# Side-chain variants of a minibinder against a universal stress protein

The target, a universal stress protein family member from Desulfovibrionaceae: MPMSFSKILLPVDGSEHARLALRHALALAEGGSTVVLVHSYGDIPALIGGEAREQLMKECVTEADALLEPYRTALSGAGVPYVEHVVVGAPVQAILSVCEREACDLIVMGSRGLTDFEGMVMGSVAHGVLHQSTVPVLVAR

The starting 64-residue minibinder: DEFFELRLDGEASLYLSRKAFNALGLTFESLVELFREVARKLGDSNAYINFVYDGRRIFRFRLR

Backbone model:
Amino acid sequence: MPMSFSKILLPVDGSEHARLALRHALALAEGGSTVVLVHSYGDIPALIGGEAREQLMKECVTEADALLEPYRTALSGAGVPYVEHVVVGAPVQAILSVCEREACDLIVMGSRGLTDFEGMVMGSVAHGVLHQSTVPVLVAR
Amino acid sequence: DEFFELRLDGEASLYLSRKAFNALGLTFESLVELFREVARKLGDSNAYINFVYDGRRIFRFRLR
């Protein structure tokens, strides 16, 4: 078992808890790790087509870019190499798929996301990742 | 629903499920060493390990 992590997956969604997760990822990356950023936005229903669909896709891309910018700034400022994945679909599957594809050896994520209620101890995404992951999962609270 | 949890006073927990434990080929001794190193890197001197089975904490082990 390596005593340091080579590739750290960091799911992001603009939530306070995702920003707390960034702080821990930075602390663990001091040994020369790469951070893999992943953001998932939901599928646009198939019933929505044409120009309306194109407009919604542009809005999703614009939102993802804006949401990623503080992470880019923080990682660059700390001298930590990073790559980005913006994917469509359910967050748990997006996180696990990118983790496998990038061969990450740690996932660092927030306990709750934007859609979880404040009193929840662990959100549905964090819970799903924890149970299915083949690597350790650090959950920031 | 089996996992080891490294509980950190710095507002985080590191979780390692049965699936991850097996996939990484860990023993309890190597898991403890991994958890010690993570706690050290995060600057946490009061961390402890919980083993959880079926929603119940089975034991707790304080890292030193």
């Amino acid at each position: 078992m390596p005593m340091s992590f080579s590739k750290i997956l960091l799911p992001v969604d603009g939530s306070e808890h995702a920003r707390l997760a960034l702080r821990h990822a930075l602390a663990l990356a001091e040994g020369g790790s790469t951070v893999v950023l992943v953001h998932s936005y939901g599928d646009i229903p198939a019933l929505i087509g044409g120009e309306a669909r194109e407009q919604l896709m542009k809005e999703c891309v614009t939102e993802a870019d804006a949401l990623l910018e503080p992470y880019r700034t923080a990682l660059s400022g700390a001298g930590v190499p990073y790559v980005e994945h913006v994917v469509v679909g359910a967050p748990v599957q997006a996180i696990l798929s990118v983790c496998e594809r990038e061969a990450c050896d740690l996932i660092v994520m927030g306990s709750r996301g934007l859609t979880d209620f404040e009193g929840m101890v662990m959100g549905s995404v964090a819970h799903g990742v924890l149970h299915q992951s083949t690597v350790p999962v650090l959950v920031a609270r | 629903d089996e996992f080891f949890e490294l509980r950190l006073d710095g507002e985080a927990s590191l979780y390692l499920s049965r699936k991850a434990f097996n996939a990484l080929g860990l023993t309890f001794e190597s898991l403890v060493e991994l958890f010690r190193e993570v706690a050290r890197k995060l600057g946490d001197s009061n961390a402890y390990i919980n083993f959880v089975y079926d929603g119940r904490r089975i034991f707790r082990f304080r890292l030193r």

The binder's second strand pairs with the target's C-terminal strand, with backbone hydrogen bonds from binder E11, S13 and Y15 to target R141, V139 and V137. The binder's first helix covers the target's T134–P136 loop, while its second helix lies against target M3, F5 and L28. All structures and binding effects here are computed, not measured in a laboratory.

Mutations always refer to the binder. Each round modifies the current lead, initially the starting design, and is judged against it.

## Round 1: G10->I

G10->I is predicted to destabilize the complex. The loop glycine only grazes target H24, whereas isoleucine rests against it, and binder L42 gains contact with target L138. Added contact does not explain the loss; perhaps the loop needs glycine's backbone freedom. G10 stays.

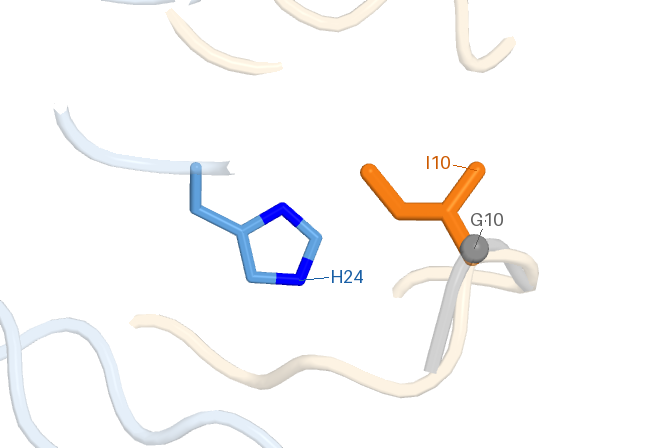
G10->I beside target H24, with the old side chain gray, the new one orange and the target blue. Only one of the repeated predictions is pictured each time, with dashes for its possible hydrogen bonds; a bond that most other predictions lack is treated as absent in the text.

## Round 2: R7->E

R7->E is predicted to stabilize the complex and becomes the current lead. On the first strand, arginine lies against target R141, putting positive charges together. Glutamate makes no lasting contact, and the backbone hydrogen bonds of binder L8 and A12 to R141 disappear. Relief of repulsion probably outweighs those losses.

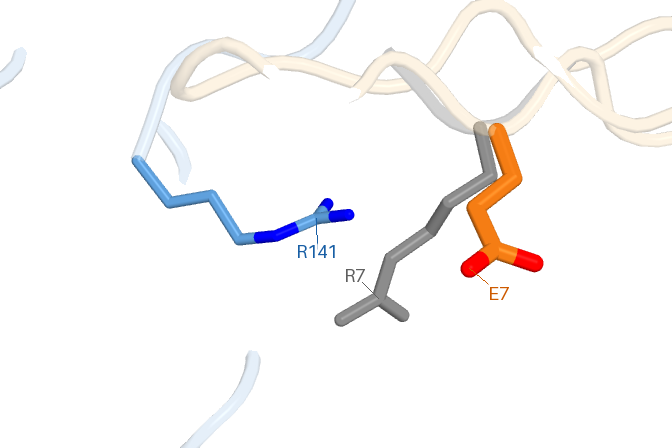
R7->E near target R141.

## Round 3: E11->I

E11->I is predicted to be tolerated, without a gain, so the lead stands. The backbone pairing with target R141 survives, as it needs no particular side chain. Isoleucine adds packing and a backbone hydrogen bond to target H24, but binder A12 loses its own H24 contact, suggesting an even trade.

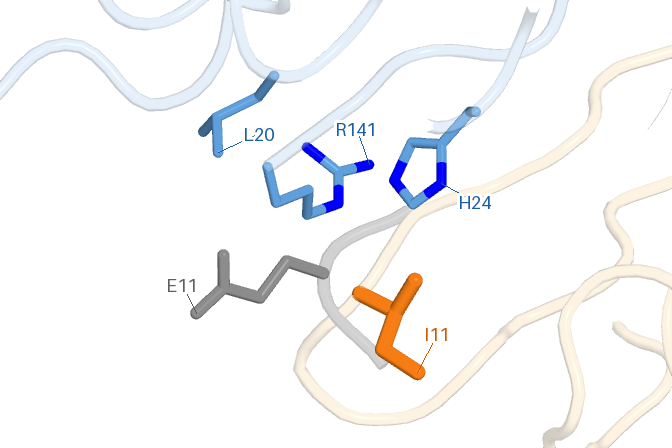
E11->I with target L20, H24 and R141.

## Round 4: D1->N + E11->F + L14->K

D1->N + E11->F + L14->K is predicted to be severely damaging and is dropped. The variant cannot be placed reliably on the target. In the lead, binder D1 meets target H131, and L14 sits against target P136, V137 and L138. Burying lysine's charge in that nonpolar patch is a plausible cause, though the mutations are not separated.

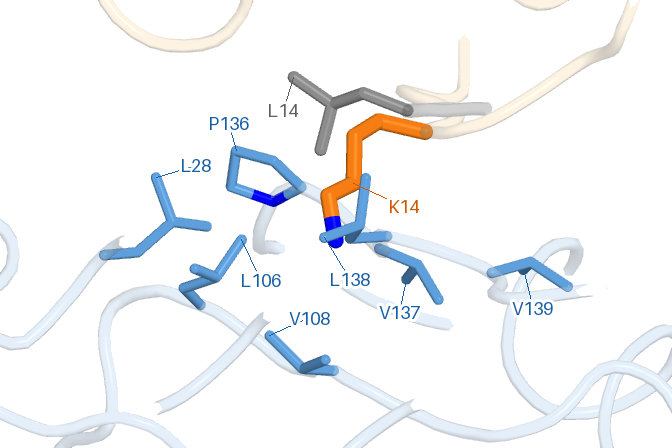
L14->K laid onto the earlier design's pose, with target L106 and P136–V139 among its neighbours.

## Round 5: K19->E + A23->S + L42->A

K19->E + A23->S + L42->A is a far poorer predicted binder. On the first helix, position 19 lets go of target T134 and position 23 scarcely reaches it. On the second, alanine is too short to keep leucine's contacts with target L28 and L138. Both helices lose purchase, and either could account for the result.

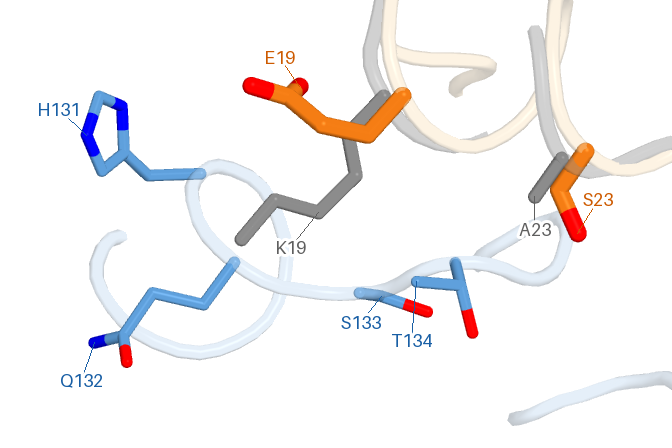
K19->E + A23->S beside target H131–T134.

## Round 6: E11->I + L14->F + L34->F

E11->I + L14->F + L34->F is predicted to destabilize the complex. Binder F14 reaches target F5 and L106 but gives up V137. Position 34 keeps its contacts with target M3 and F5, while binder V38 loses F5. Since E11->I alone is neutral, crowding by one or both new rings seems likely.

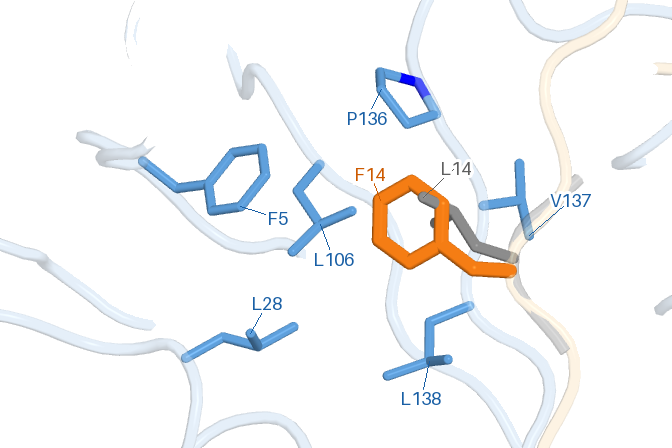
L14->F among target F5, L28, L106 and P136–L138.

## Round 7: R40->E

R40->E leaves predicted binding about the same and is not kept. This second-helix arginine only brushes target E30, and glutamate has no persistent partner. Such indifference to charge reversal suggests a position outside the working interface.

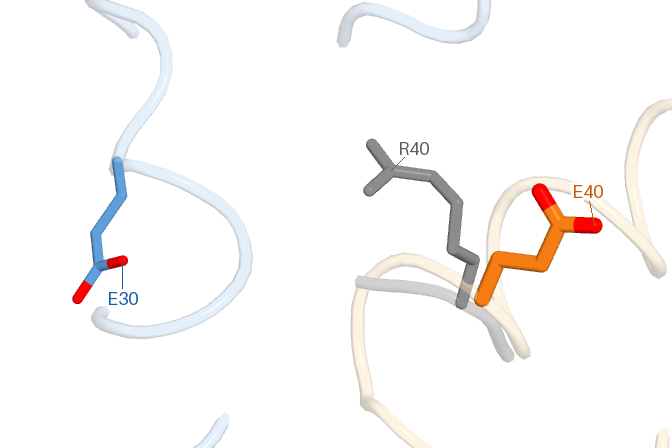
R40->E near target E30.

## Round 8: L14->E

L14->E is predicted to destabilize the complex severely. Leucine's fit against target P136, V137 and L138 gives way to a model with no dependable binding arrangement. Here position 14 is isolated, and the likely cost is stripping water from a carboxylate in a hydrophobic site.

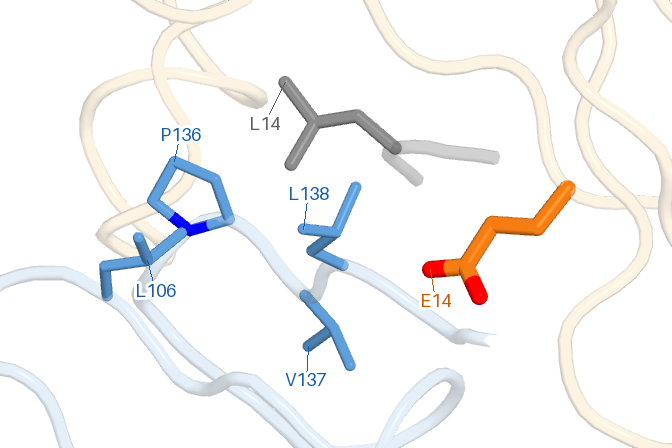
L14->E superposed on the earlier design's pose, with target L106 and P136–L138.

## Round 9: E5->Y + A12->R + L14->Y

E5->Y + A12->R + L14->Y is a much poorer predicted binder, with no trustworthy placement. In the lead, binder E5 has no stable contact, but A12 nestles against target H24 and L138, next to the patch under L14. Arginine and tyrosine may be too large and polar for these sites, although neither is tested alone.

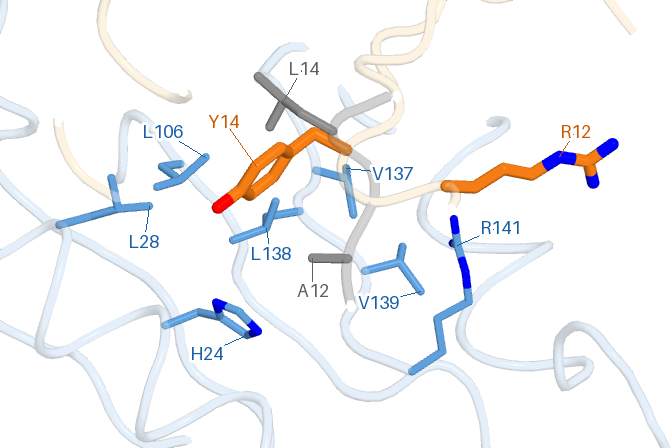
A12->R + L14->Y laid onto the earlier design's pose, near target H24, L106, L138 and R141.

## Round 10: L8->M

L8->M is predicted to be tolerated, and the lead is unchanged. Leucine on the first strand only skims target L138. With methionine, the backbone hydrogen bond to target R141 returns, apparently adding little.

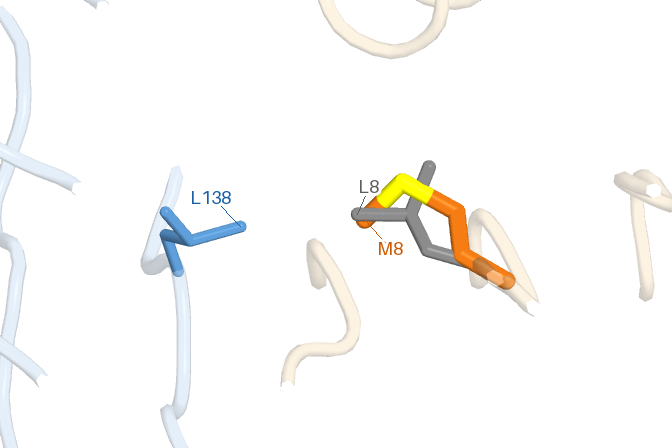
L8->M beside target L138.

## Round 11: L8->W + E33->Y + L34->F

L8->W + E33->Y + L34->F is predicted to be damaging. Tryptophan settles on target L138, tyrosine finds target M3, and position 34 exchanges M3 for target M1 and P136 while keeping F5. Binder K41 loses target L28. The contacts offer no clear explanation, though L34->F is shared with round 6 and may fit poorly.

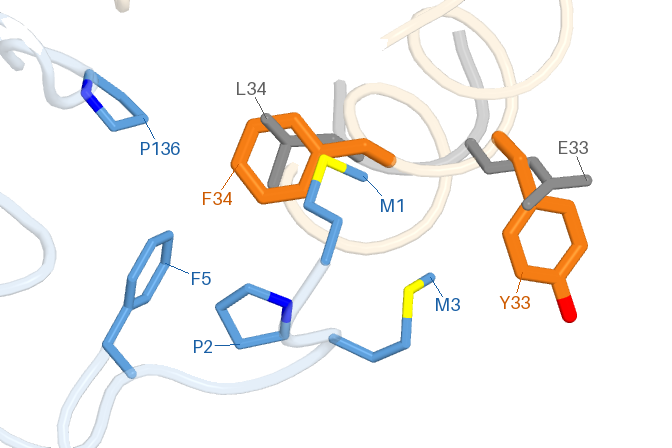
E33->Y + L34->F with target M1–M3, F5 and P136.

## Round 12: K41->G

K41->G is predicted to be tolerated but is not adopted. Lysine on the second helix hydrogen-bonds to the target's M3 backbone, leans on L28 and forms a salt bridge with E30. Glycine keeps only glancing contact with target A27 and L28. Those polar interactions may be worth little because water competes for them.

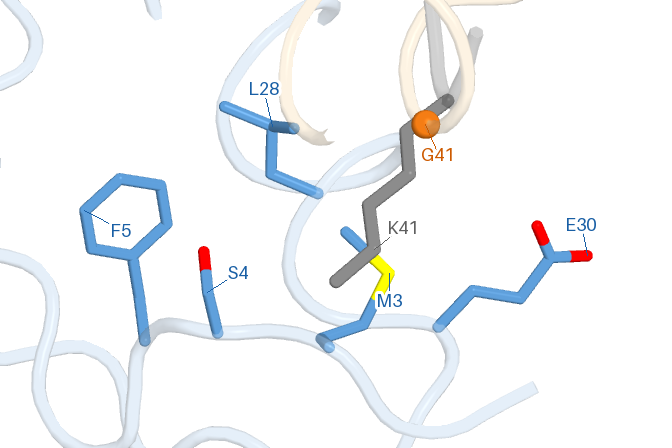
K41->G with target M3–F5, L28 and E30.

## Round 13: S13->N + K41->Y + L42->A

S13->N + K41->Y + L42->A is predicted to destabilize the complex strongly. Asparagine keeps the backbone pairing with target V139 but loses serine's hydrogen bond to R141. Tyrosine contacts target M3, A27 and L28 and hydrogen-bonds to H24, while alanine again abandons target L28 and L138. Its recurrence from round 5 makes L42->A the main suspect, without proving the case.

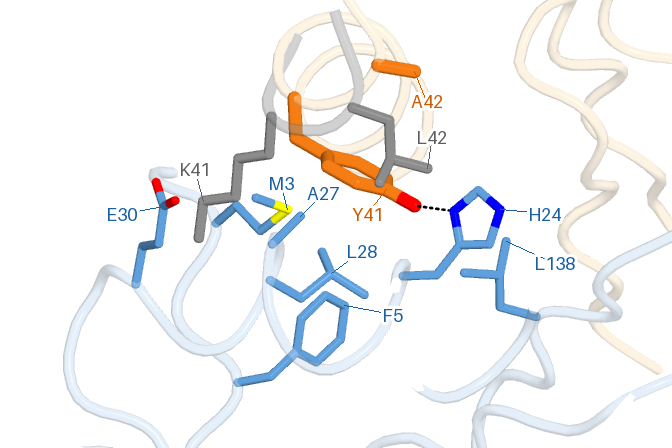
K41->Y + L42->A facing target residues including H24, A27, L28 and L138.

## Round 14: L16->V

L16->V is predicted to be advantageous and joins R7->E in the current lead. Both side chains sit against target P136, so the contacts do not explain the gain. Beta-branched valine favors an extended backbone and may steady the pairing strand.

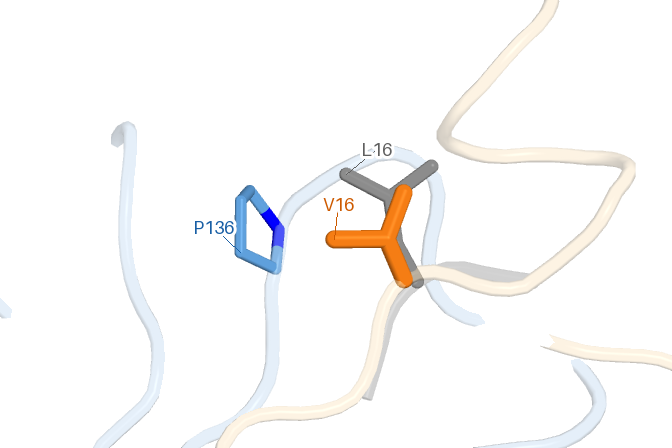
L16->V against target P136.

## Round 15: L14->P

L14->P is predicted to be highly damaging. Proline retains target L138 but loses P136 and V137. It covers less of the patch than leucine, and its constrained backbone, lacking an amide hydrogen, probably distorts the strand as well.

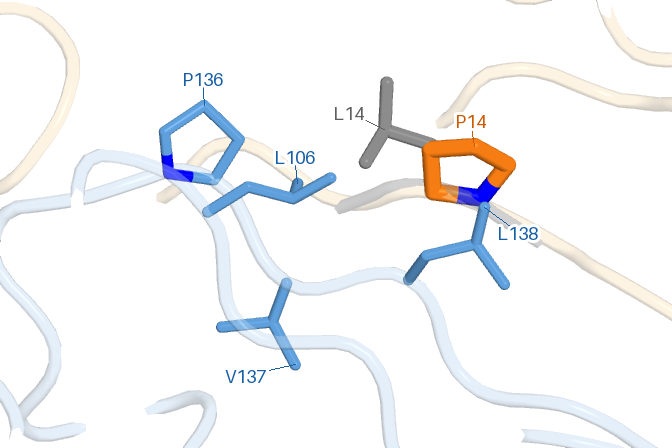
L14->P with target L106 and P136–L138.

## Round 16: F3->Y + D44->V + Y48->I

F3->Y + D44->V + Y48->I is a better predicted binder, and all three enter the current lead. The first-strand ring shifts from target L130 to H131, a more polar neighbour that may suit tyrosine. Binder L24 gains target M1, while L34 loses target M3. Positions 44, in a loop, and 48, on the third strand, make no sustained target contact but could act through the fold. The credit cannot be divided.

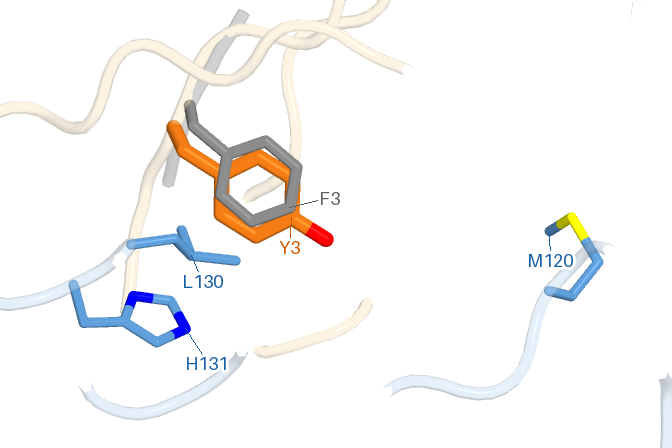
F3->Y near target M120, L130 and H131.

## Round 17: K41->E

K41->E is predicted to be neutral, so lysine stays. Its packing against target L28 gives way to marginal contacts with target P2, M3 and L28. As with glycine, the result suggests that little depends on a positive charge here.

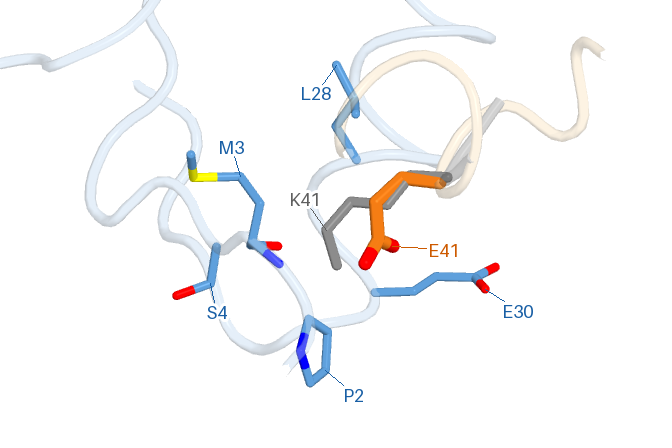
K41->E with target P2–S4, L28 and E30.

## Round 18: D1->F + E11->I + F51->Y

D1->F + E11->I + F51->Y is predicted to be tolerated and does not replace the lead. Position 1 adds target L130 to its H131 contact, but binder Y3 loses H131. Likewise, I11 takes over target H24 from binder A12, while position 51 remains off the interface. The new contacts seem mainly to replace existing ones.

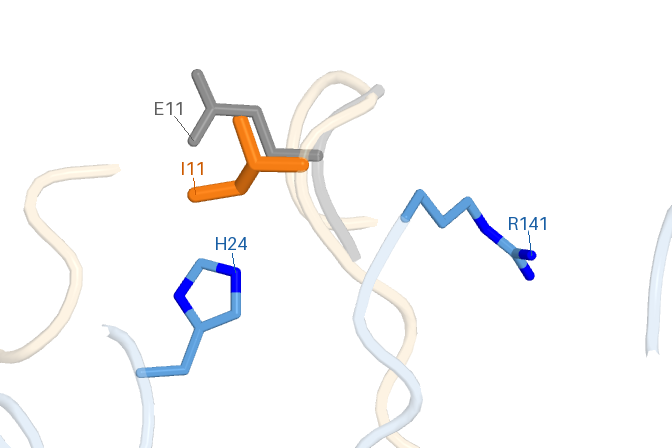
E11->I with target H24 and R141.

## Round 19: I49->L

I49->L is an essentially equivalent predicted binder and is not carried forward. Neither side chain on the third strand steadily engages the target, and the fold presumably accepts this conservative swap.

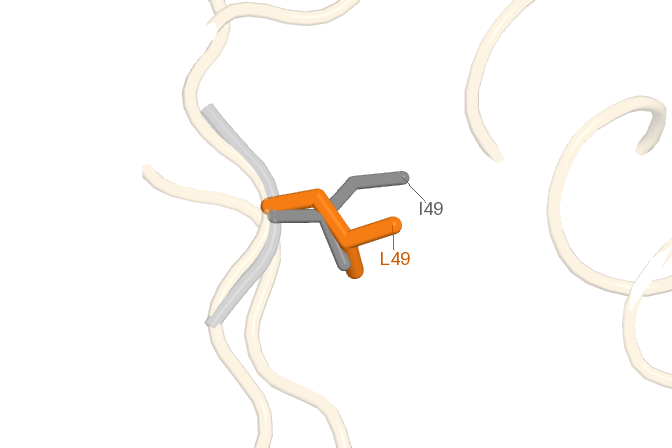
I49->L, with no target residue close enough to be drawn.

## The final design and what the target wants

The best design carries F3->Y + R7->E + L16->V + D44->V + Y48->I. It is a far better predicted binder than the start, with a confidently modelled interface.

Its sequence: DEYFELELDGEASLYVSRKAFNALGLTFESLVELFREVARKLGVSNAIINFVYDGRRIFRFRLR

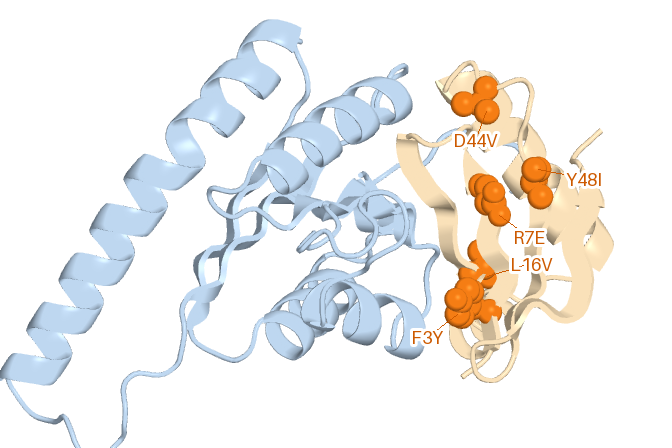
The final complex, with the target pale blue, the binder pale orange and side chains that differ from the start as orange spheres.

The predictions favor a regular binder strand, residues 11–16, paired with target V137–R141. Leucine at 14 is the clearest preference: glutamate and proline are each very costly, and every combination placing lysine or a ring there also loses. Around it, the favored design has a small A12 against target H24 and L138, an aromatic Y15 over target M122, L130 and V139, and valine at 16 on target P136.

On the flanks, the predictions favor keeping binder K19 and A23 by target T134, and leucines at 34 and 42 by target F5 and L28, although that evidence comes from combined mutations. Positions 11, 40 and 41 accept quite different side chains. The things to avoid are a positive charge at 7 beside target R141, charge or proline at 14, a bulky replacement for G10, and large rings added merely to make more contact.